# Minibinder variants against a Brachyspira kinase

The target is a putative anti-sigma regulatory factor, a serine/threonine protein kinase from Brachyspira.

Target sequence: MKKYILKNNLEDITPLIEEICLEVKKYIGNNELDLFASALYEVIMNAIEHGNLNVLYETKKEWLKKNIYNKKLKELLKTDKAKNTHVEIILKIENENITINVKDQGLGFKPKQEAKKINNDGFARESGRGMMMIKSYFDEVKFNKKGNSITLIKFIQKEQ

Starting binder sequence: ITNEIDVYNQLLVAKKGNIVTYLFYLKYKGFKFKVYLEAEKDDDGDWNPLDYEVYPLEPGFFMSEDEKEAMKELEEYEDEVSELLAKRIP

Predicted starting complex, target first:
Amino acid sequence: MKKYILKNNLEDITPLIEEICLEVKKYIGNNELDLFASALYEVIMNAIEHGNLNVLYETKKEWLKKNIYNKKLKELLKTDKAKNTHVEIILKIENENITINVKDQGLGFKPKQEAKKINNDGFARESGRGMMMIKSYFDEVKFNKKGNSITLIKFIQKEQ
Amino acid sequence: ITNEIDVYNQLLVAKKGNIVTYLFYLKYKGFKFKVYLEAEKDDDGDWNPLDYEVYPLEPGFFMSEDEKEAMKELEEYEDEVSELLAKRIP
Repeated sequence: MKKYILKNNLEDITPLIEEICLEVKKYIGNNELDLFASALYEVIMNAIEHGNLNVLYETKKEWLKKNIYNKKLKELLKTDKAKNTHVEIILKIENENITINVKDQGLGFKPKQEAKKINNDGFARESGRGMMMIKSYFDEVKFNKKGNSITLIKFIQKEQ
Repeated sequence: ITNEIDVYNQLLVAKKGNIVTYLFYLKYKGFKFKVYLEAEKDDDGDWNPLDYEVYPLEPGFFMSEDEKEAMKELEEYEDEVSELLAKRIP
């Protein structure tokens, strides 16, 4: 079991994912490492943006439409909230599965309340596409009730 | 444009009836992108694009001007790229 503490620094995400990939590469196929890394990047970015920085999916959609997303994110990353919060990542490699837990320090996202603001169109599609990818790659995906912790499980077959 | 695109991975991310959504991972002009393609199967068995969205591989990272231009080209040539990608759907 390994525990990682990630500050809200975007530059630190890829090096951390590369470190985790080194730990898991012998249990998953080489072709799957790219998908694993991409899915984990989405999870970590969600924990930073929607968790620690409290960016709503609707707000992110507006920033993308207005082409101001990167500017707004850069401003948020300079705040005291960004500097005083982190993402905790726990990696467990067991005989039959790899388990990754990602926990943020946000108040928790309430998907049902946000879904009331979103009809079945573009915003729900954008907010759901990252989650569709995550759920398509991992064998199990679980949230805690607060909505600030996600558990990802990948089943492995150990070669004998 | 399409002969400069290297699709190096793909994943079925949703299916409902004759409509699928695929995530494609591609390289273009030395940069990596993610492309979500929604497509519908017609009566002839061909996949027809319905929706096309391009993202940088790491969307929170700052993009160089060359990477921004490459992404704009993928967006501008949506019809050509989406047809190329639709042919990769099984």

All structures and binding outcomes here are computed predictions, and none has been measured in an experiment.

## The middle strands and the loop after strand 4

What does Thr21→Leu do on the binder's strand 2? The starting design has no reliable placement on the target, so the threonine's contacts are unknown. The predicted effect is positive, and this variant becomes the working design. Leu21 rests against the target's Phe123 and Arg129, where a larger nonpolar side chain probably suits the aromatic ring and the arginine's hydrocarbon stem.

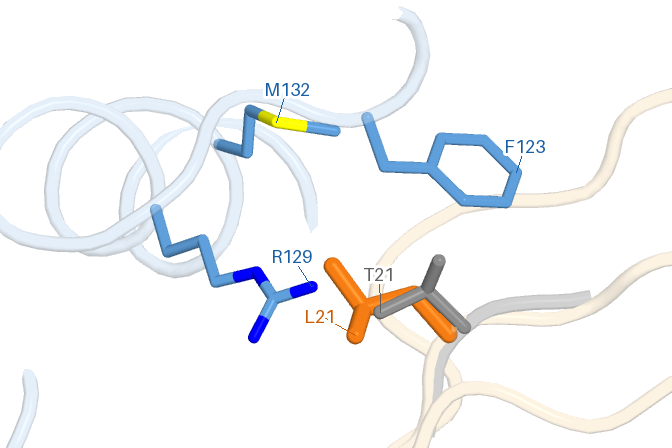
Thr21→Leu is shown with the old side chain in gray, the new one in orange, and target residues Phe123, Arg129 and Met132 in blue. Only one of the repeated predictions is pictured each time, with dashes for its possible hydrogen bonds; only those that persist from model to model count as bonds in the text.

How does Leu57→Phe fare in the binder's loop, where the leucine has no consistent target partner? The predicted effect is neutral, so Leu57 stays. The ring only grazes target Asp34 and Ser38. Binder Lys34 loses its salt bridge to target Glu42, and binder Pro59 its backbone hydrogen bond to target Tyr41; the contacts do not explain why this costs nothing overall.

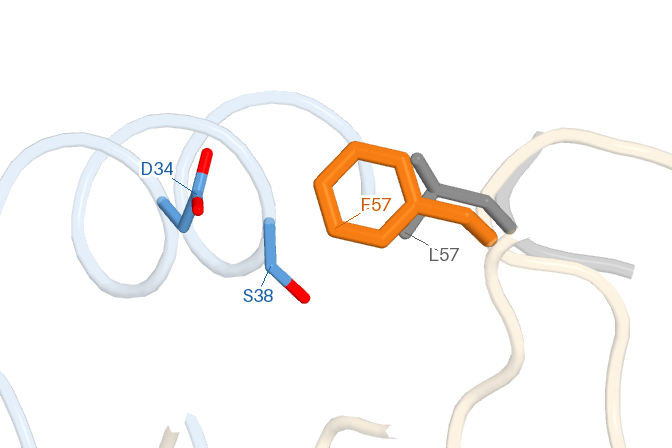
Leu57→Phe appears with target Asp34 and Ser38.

What follows from Leu23→Pro on strand 2, where the leucine lightly contacts target Met133? The result is a predicted loss, and the binder can no longer be placed reliably. Proline lacks a backbone amide hydrogen and restricts backbone geometry, so it may distort the strand.

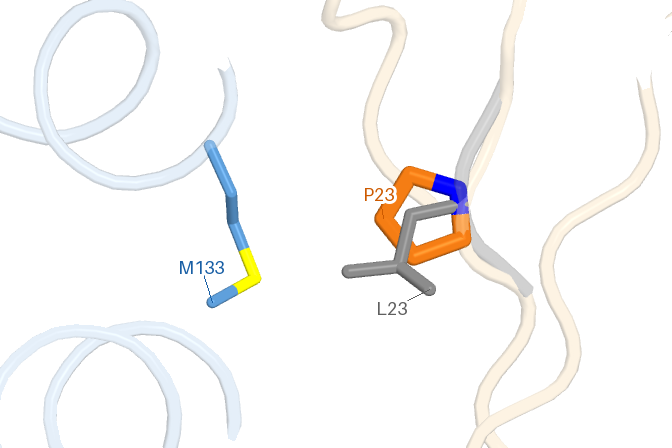
Leu23→Pro is drawn with target Met133.

What happens with Glu38→Tyr on strand 3? The glutamate lies against target Phe123 and forms a salt bridge with target Arg129. This round brings a large predicted loss, leaving no dependable model of the complex. Removing the charge that pairs with Arg129 is a likely cause, though the ring's bulk could also contribute.

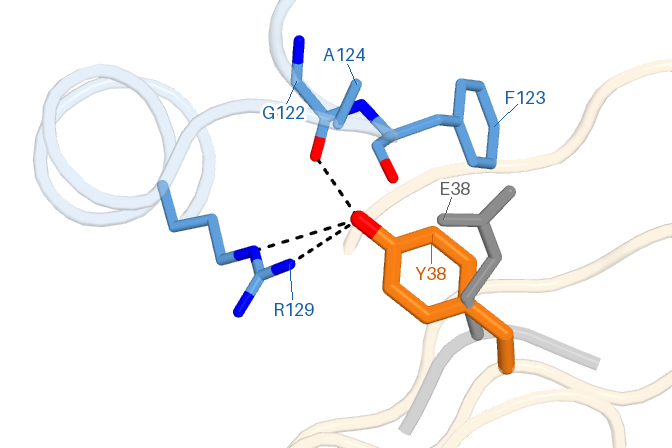
Glu38→Tyr is shown with target Gly122, Phe123, Ala124 and Arg129.

How does the loop respond to Glu58→Tyr? This glutamate hydrogen-bonds to target Thr14 and lies against both it and Tyr41. The round brings a large predicted gain, and Tyr58 joins the working design.

The tyrosine nestles against target Thr14, Ala37 and Tyr41, a patch that probably suits an aromatic ring better than a charge. Elsewhere, binder Tyr8 gains a hydrogen bond to target Asp34, binder Leu11 meets target Tyr137, and binder Tyr25 shifts its packing from target Ser38 to Asp34.

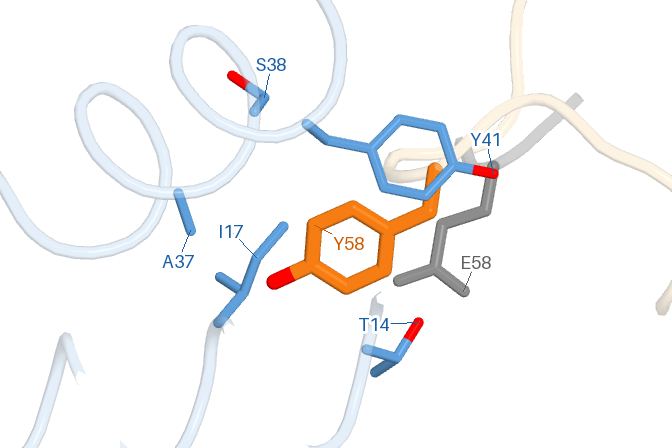
Glu58→Tyr appears among target Thr14, Ile17, Ala37, Ser38 and Tyr41.

What does Leu57→Tyr do, now that this loop leucine sits against target Asp34? It is predicted to be damaging, and Leu57 is kept. The tyrosine hydrogen-bonds to the side chain and backbone of Asp34 and contacts target Ser38, as do binder Tyr25 and Lys34. However, the contacts that binder Tyr8, Leu11 and Tyr25 gained in the previous round disappear. Its hydroxyl may compete with Tyr8 for Asp34, so a new hydrogen bond need not be a net benefit.

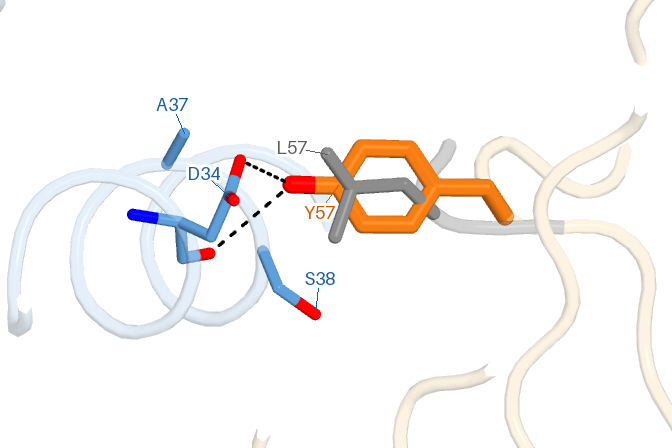
Leu57→Tyr is drawn with target Asp34, Ala37 and Ser38.

## Across the face of the sheet

What comes of Leu11→Tyr on strand 1, where the leucine contacts target Ser136 and Tyr137? The mutation is predicted to be tolerated, without advantage, and is not kept. Tyr11 lies instead against target Asn31, Asp34 and Leu35, hydrogen-bonding to the Asn31 backbone. Among other shifts, binder Tyr8 loses its hydrogen bond to Asp34 while binder Tyr25 gains one to that residue's backbone. These exchanges seem to cancel.

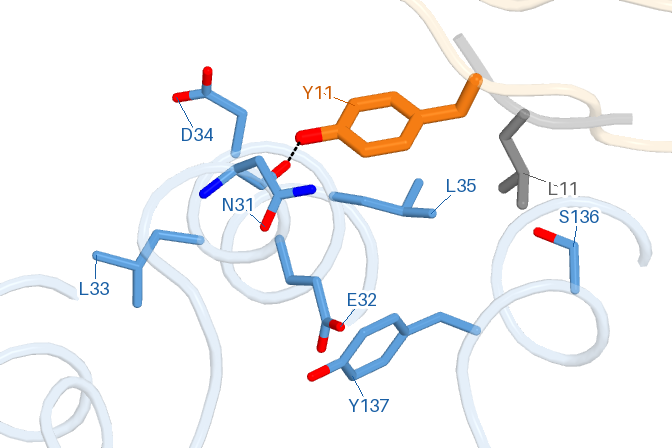
Leu11→Tyr is shown with target Asn31 through Leu35, Ser136 and Tyr137.

How does Glu53→Asp fare on strand 4, where the glutamate forms a salt bridge with target Arg129? Predicted binding is essentially unchanged, and Glu53 stays. Aspartate makes the same bridge, suggesting that the charge pair can accommodate a shorter side chain.

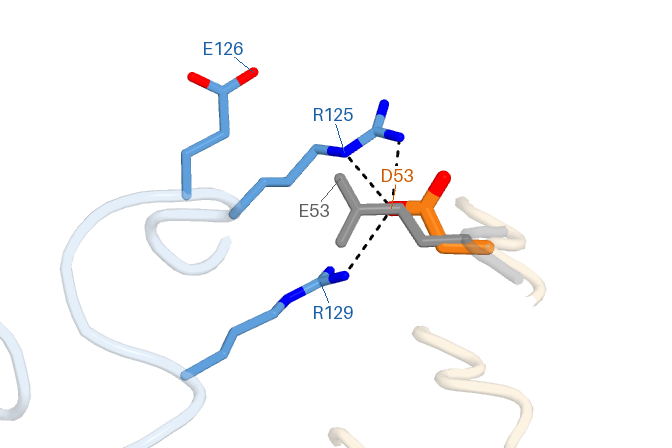
Glu53→Asp appears with target Arg125, Glu126 and Arg129.

What is the effect of Tyr25→Arg on strand 2? The tyrosine covers target Asp34 and Leu35 and hydrogen-bonds to target Ser38. The predicted effect is strongly negative, and the binder's position becomes uncertain. Although arginine could in principle pair with Asp34, its flexible, charged chain probably cannot replace the ring's fit against this helix.

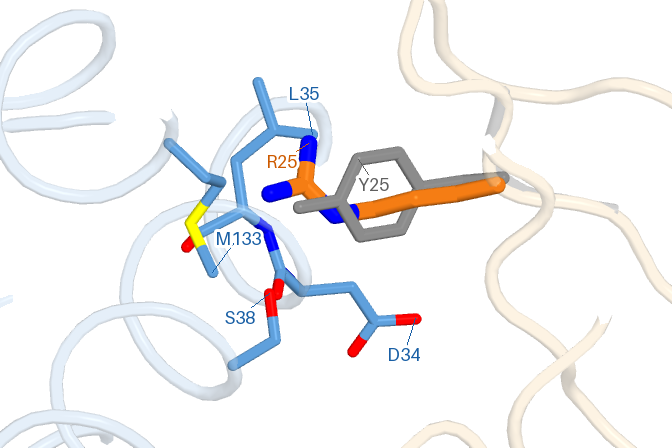
Tyr25→Arg, laid onto the earlier design's pose, is shown with target Asp34, Leu35, Ser38 and Met133.

What about Tyr8→Met on strand 1, where the tyrosine both leans on target Asp34 and hydrogen-bonds to it? A large predicted loss follows. Methionine makes only marginal contact with Asp34, binder Leu57 loses its contact there, and binder Tyr25 adds packing against target Ser38. The missing hydroxyl and ring plausibly loosen the binder's hold around Asp34.

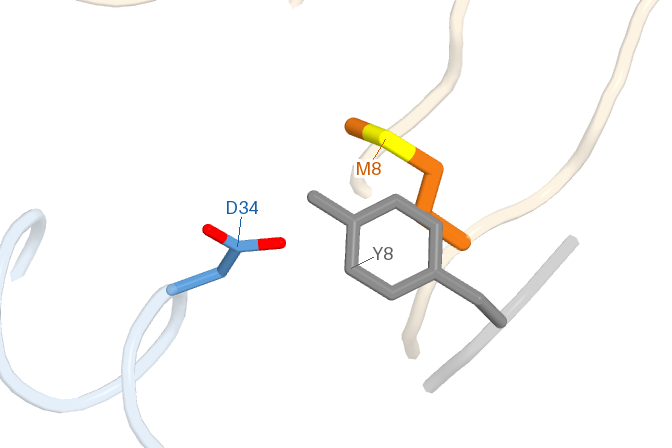
Tyr8→Met is drawn with target Asp34.

## Strand 2 opposite the target's Phe123 and Met133

What happens with Leu21→Gly, given that the leucine rests on target Phe123 and Arg129? The predicted effect is negative. Glycine keeps no consistent target contact, binder Glu38 loses its salt bridge to Arg129, and binder Tyr25 its hydrogen bond to target Ser38. New contacts from binder Val13, Leu23 and Lys34 apparently cannot make up for these and for the missing nonpolar bulk.

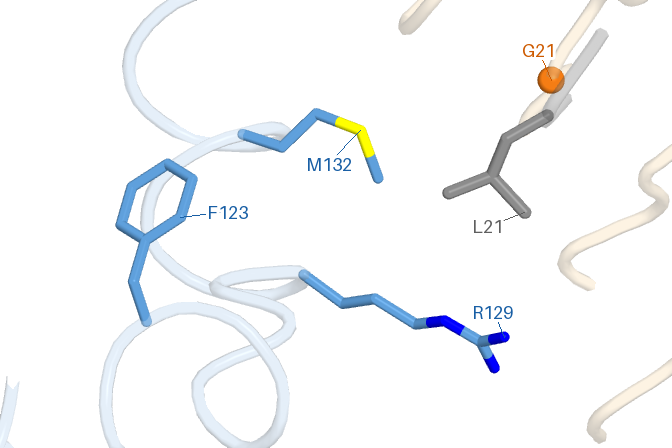
Leu21→Gly appears with target Phe123, Arg129 and Met132.

How does the neighboring mutation Val20→Met fare? The valine only brushes target Phe123. The change is predicted to be tolerated but brings no gain, so Val20 remains. Methionine touches Phe123 just as lightly, which suggests that this position is peripheral.

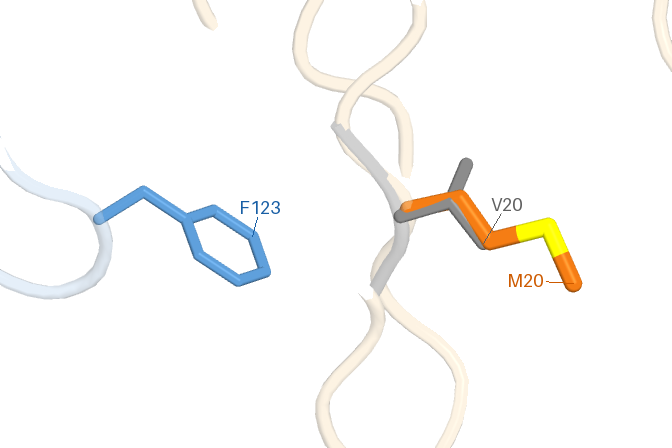
Val20→Met is shown with target Phe123.

What does Leu21→Arg do in place of the leucine's contact with target Phe123 and Arg129? It gives a predicted loss, and Leu21 is retained. The arginine merely skims target Met132, and the surrounding contacts shift much as with glycine, including loss of binder Glu38's salt bridge. A positive charge may sit poorly beside Arg129. Taken together, threonine, glycine and arginine point to a need for a sizeable nonpolar side chain here.

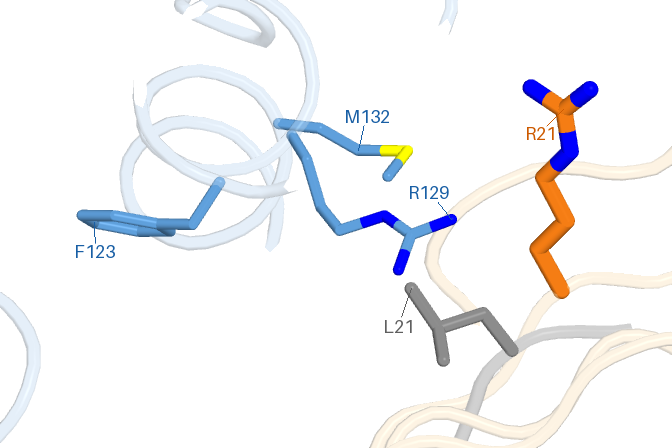
Leu21→Arg is drawn with target Phe123, Arg129 and Met132.

What results from Leu23→Glu, where the leucine still has slight contact with target Met133? It is predicted to be severely damaging, so Leu23 stays. Glutamate actually makes fuller contact with Met133, while binder Lys34 replaces Tyr25 in hydrogen-bonding to target Ser38. The likely cost is stripping water from a charged group to set it against a nonpolar side chain.

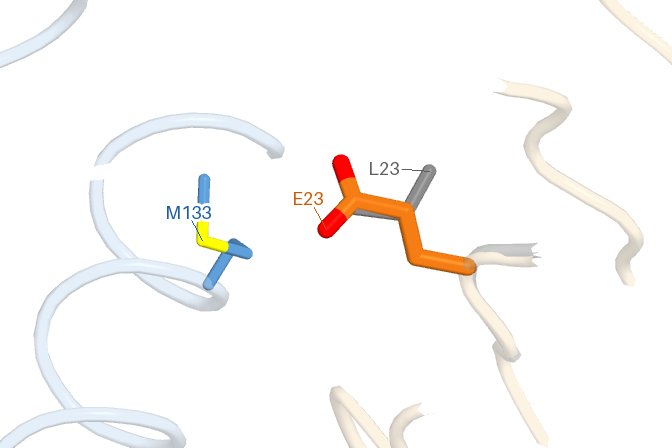
Leu23→Glu appears with target Met133.

## Strand 4

What does Tyr55→Gln do, where the tyrosine only just reaches target Glu126? The mutation is predicted to be advantageous and enters the working design. Gln55 has only faint contact with target Glu42, but binder Tyr52 gains a backbone hydrogen bond to target Arg125. The glutamine's own contact explains little; perhaps the smaller side chain lets the strand settle against the target's loop.

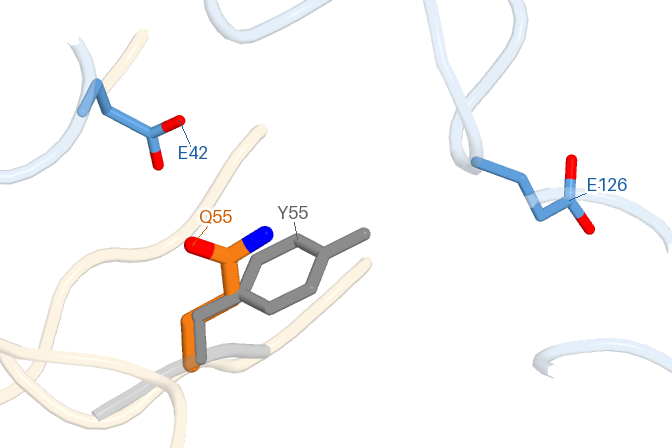
Tyr55→Gln is shown with target Glu42 and Glu126.

## The whole interface

The best design overall carries Thr21→Leu, Glu58→Tyr and Tyr55→Gln. It shows a large predicted gain over the start, and its interface is modelled with confidence.

Final binder sequence: ITNEIDVYNQLLVAKKGNIVLYLFYLKYKGFKFKVYLEAEKDDDGDWNPLDYEVQPLYPGFFMSEDEKEAMKELEEYEDEVSELLAKRIP

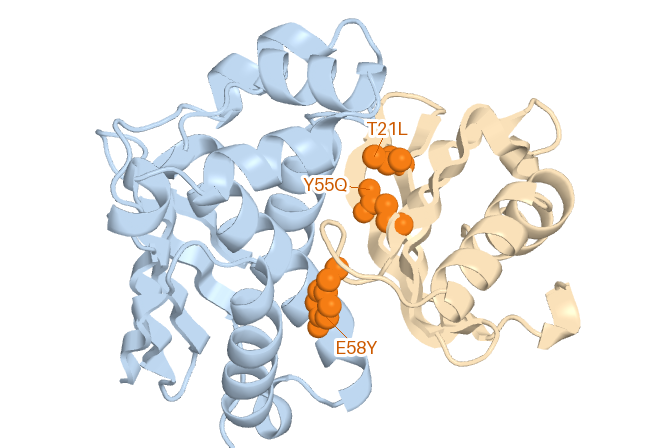
The final complex has the target in pale blue and the binder in pale orange, with side chains that differ from the start as orange spheres.

Against the target's helices, the predictions favor tyrosines at three binder positions: 58 on target Thr14, Ala37 and Tyr41; 8 at target Asp34; and 25 across target Asp34, Leu35 and Ser38. The last two combine packing with hydrogen bonding.

Around target Phe123, Arg129 and Met133, they favor nonpolar side chains such as leucine at binder positions 21 and 23, with an acid at 38 to pair with Arg129. Binder Asp51 and Glu53 add salt bridges in the same region, and either acid serves at 53. Glutamine is preferred to tyrosine at 55, while positions 11 and 20 tolerate the larger residues tried without benefit.

The predictions argue against proline or glutamate at 23, threonine, glycine or arginine at 21, and tyrosine at 38 or 57. They also warn against trading away the ring and hydroxyl at 8 or 25.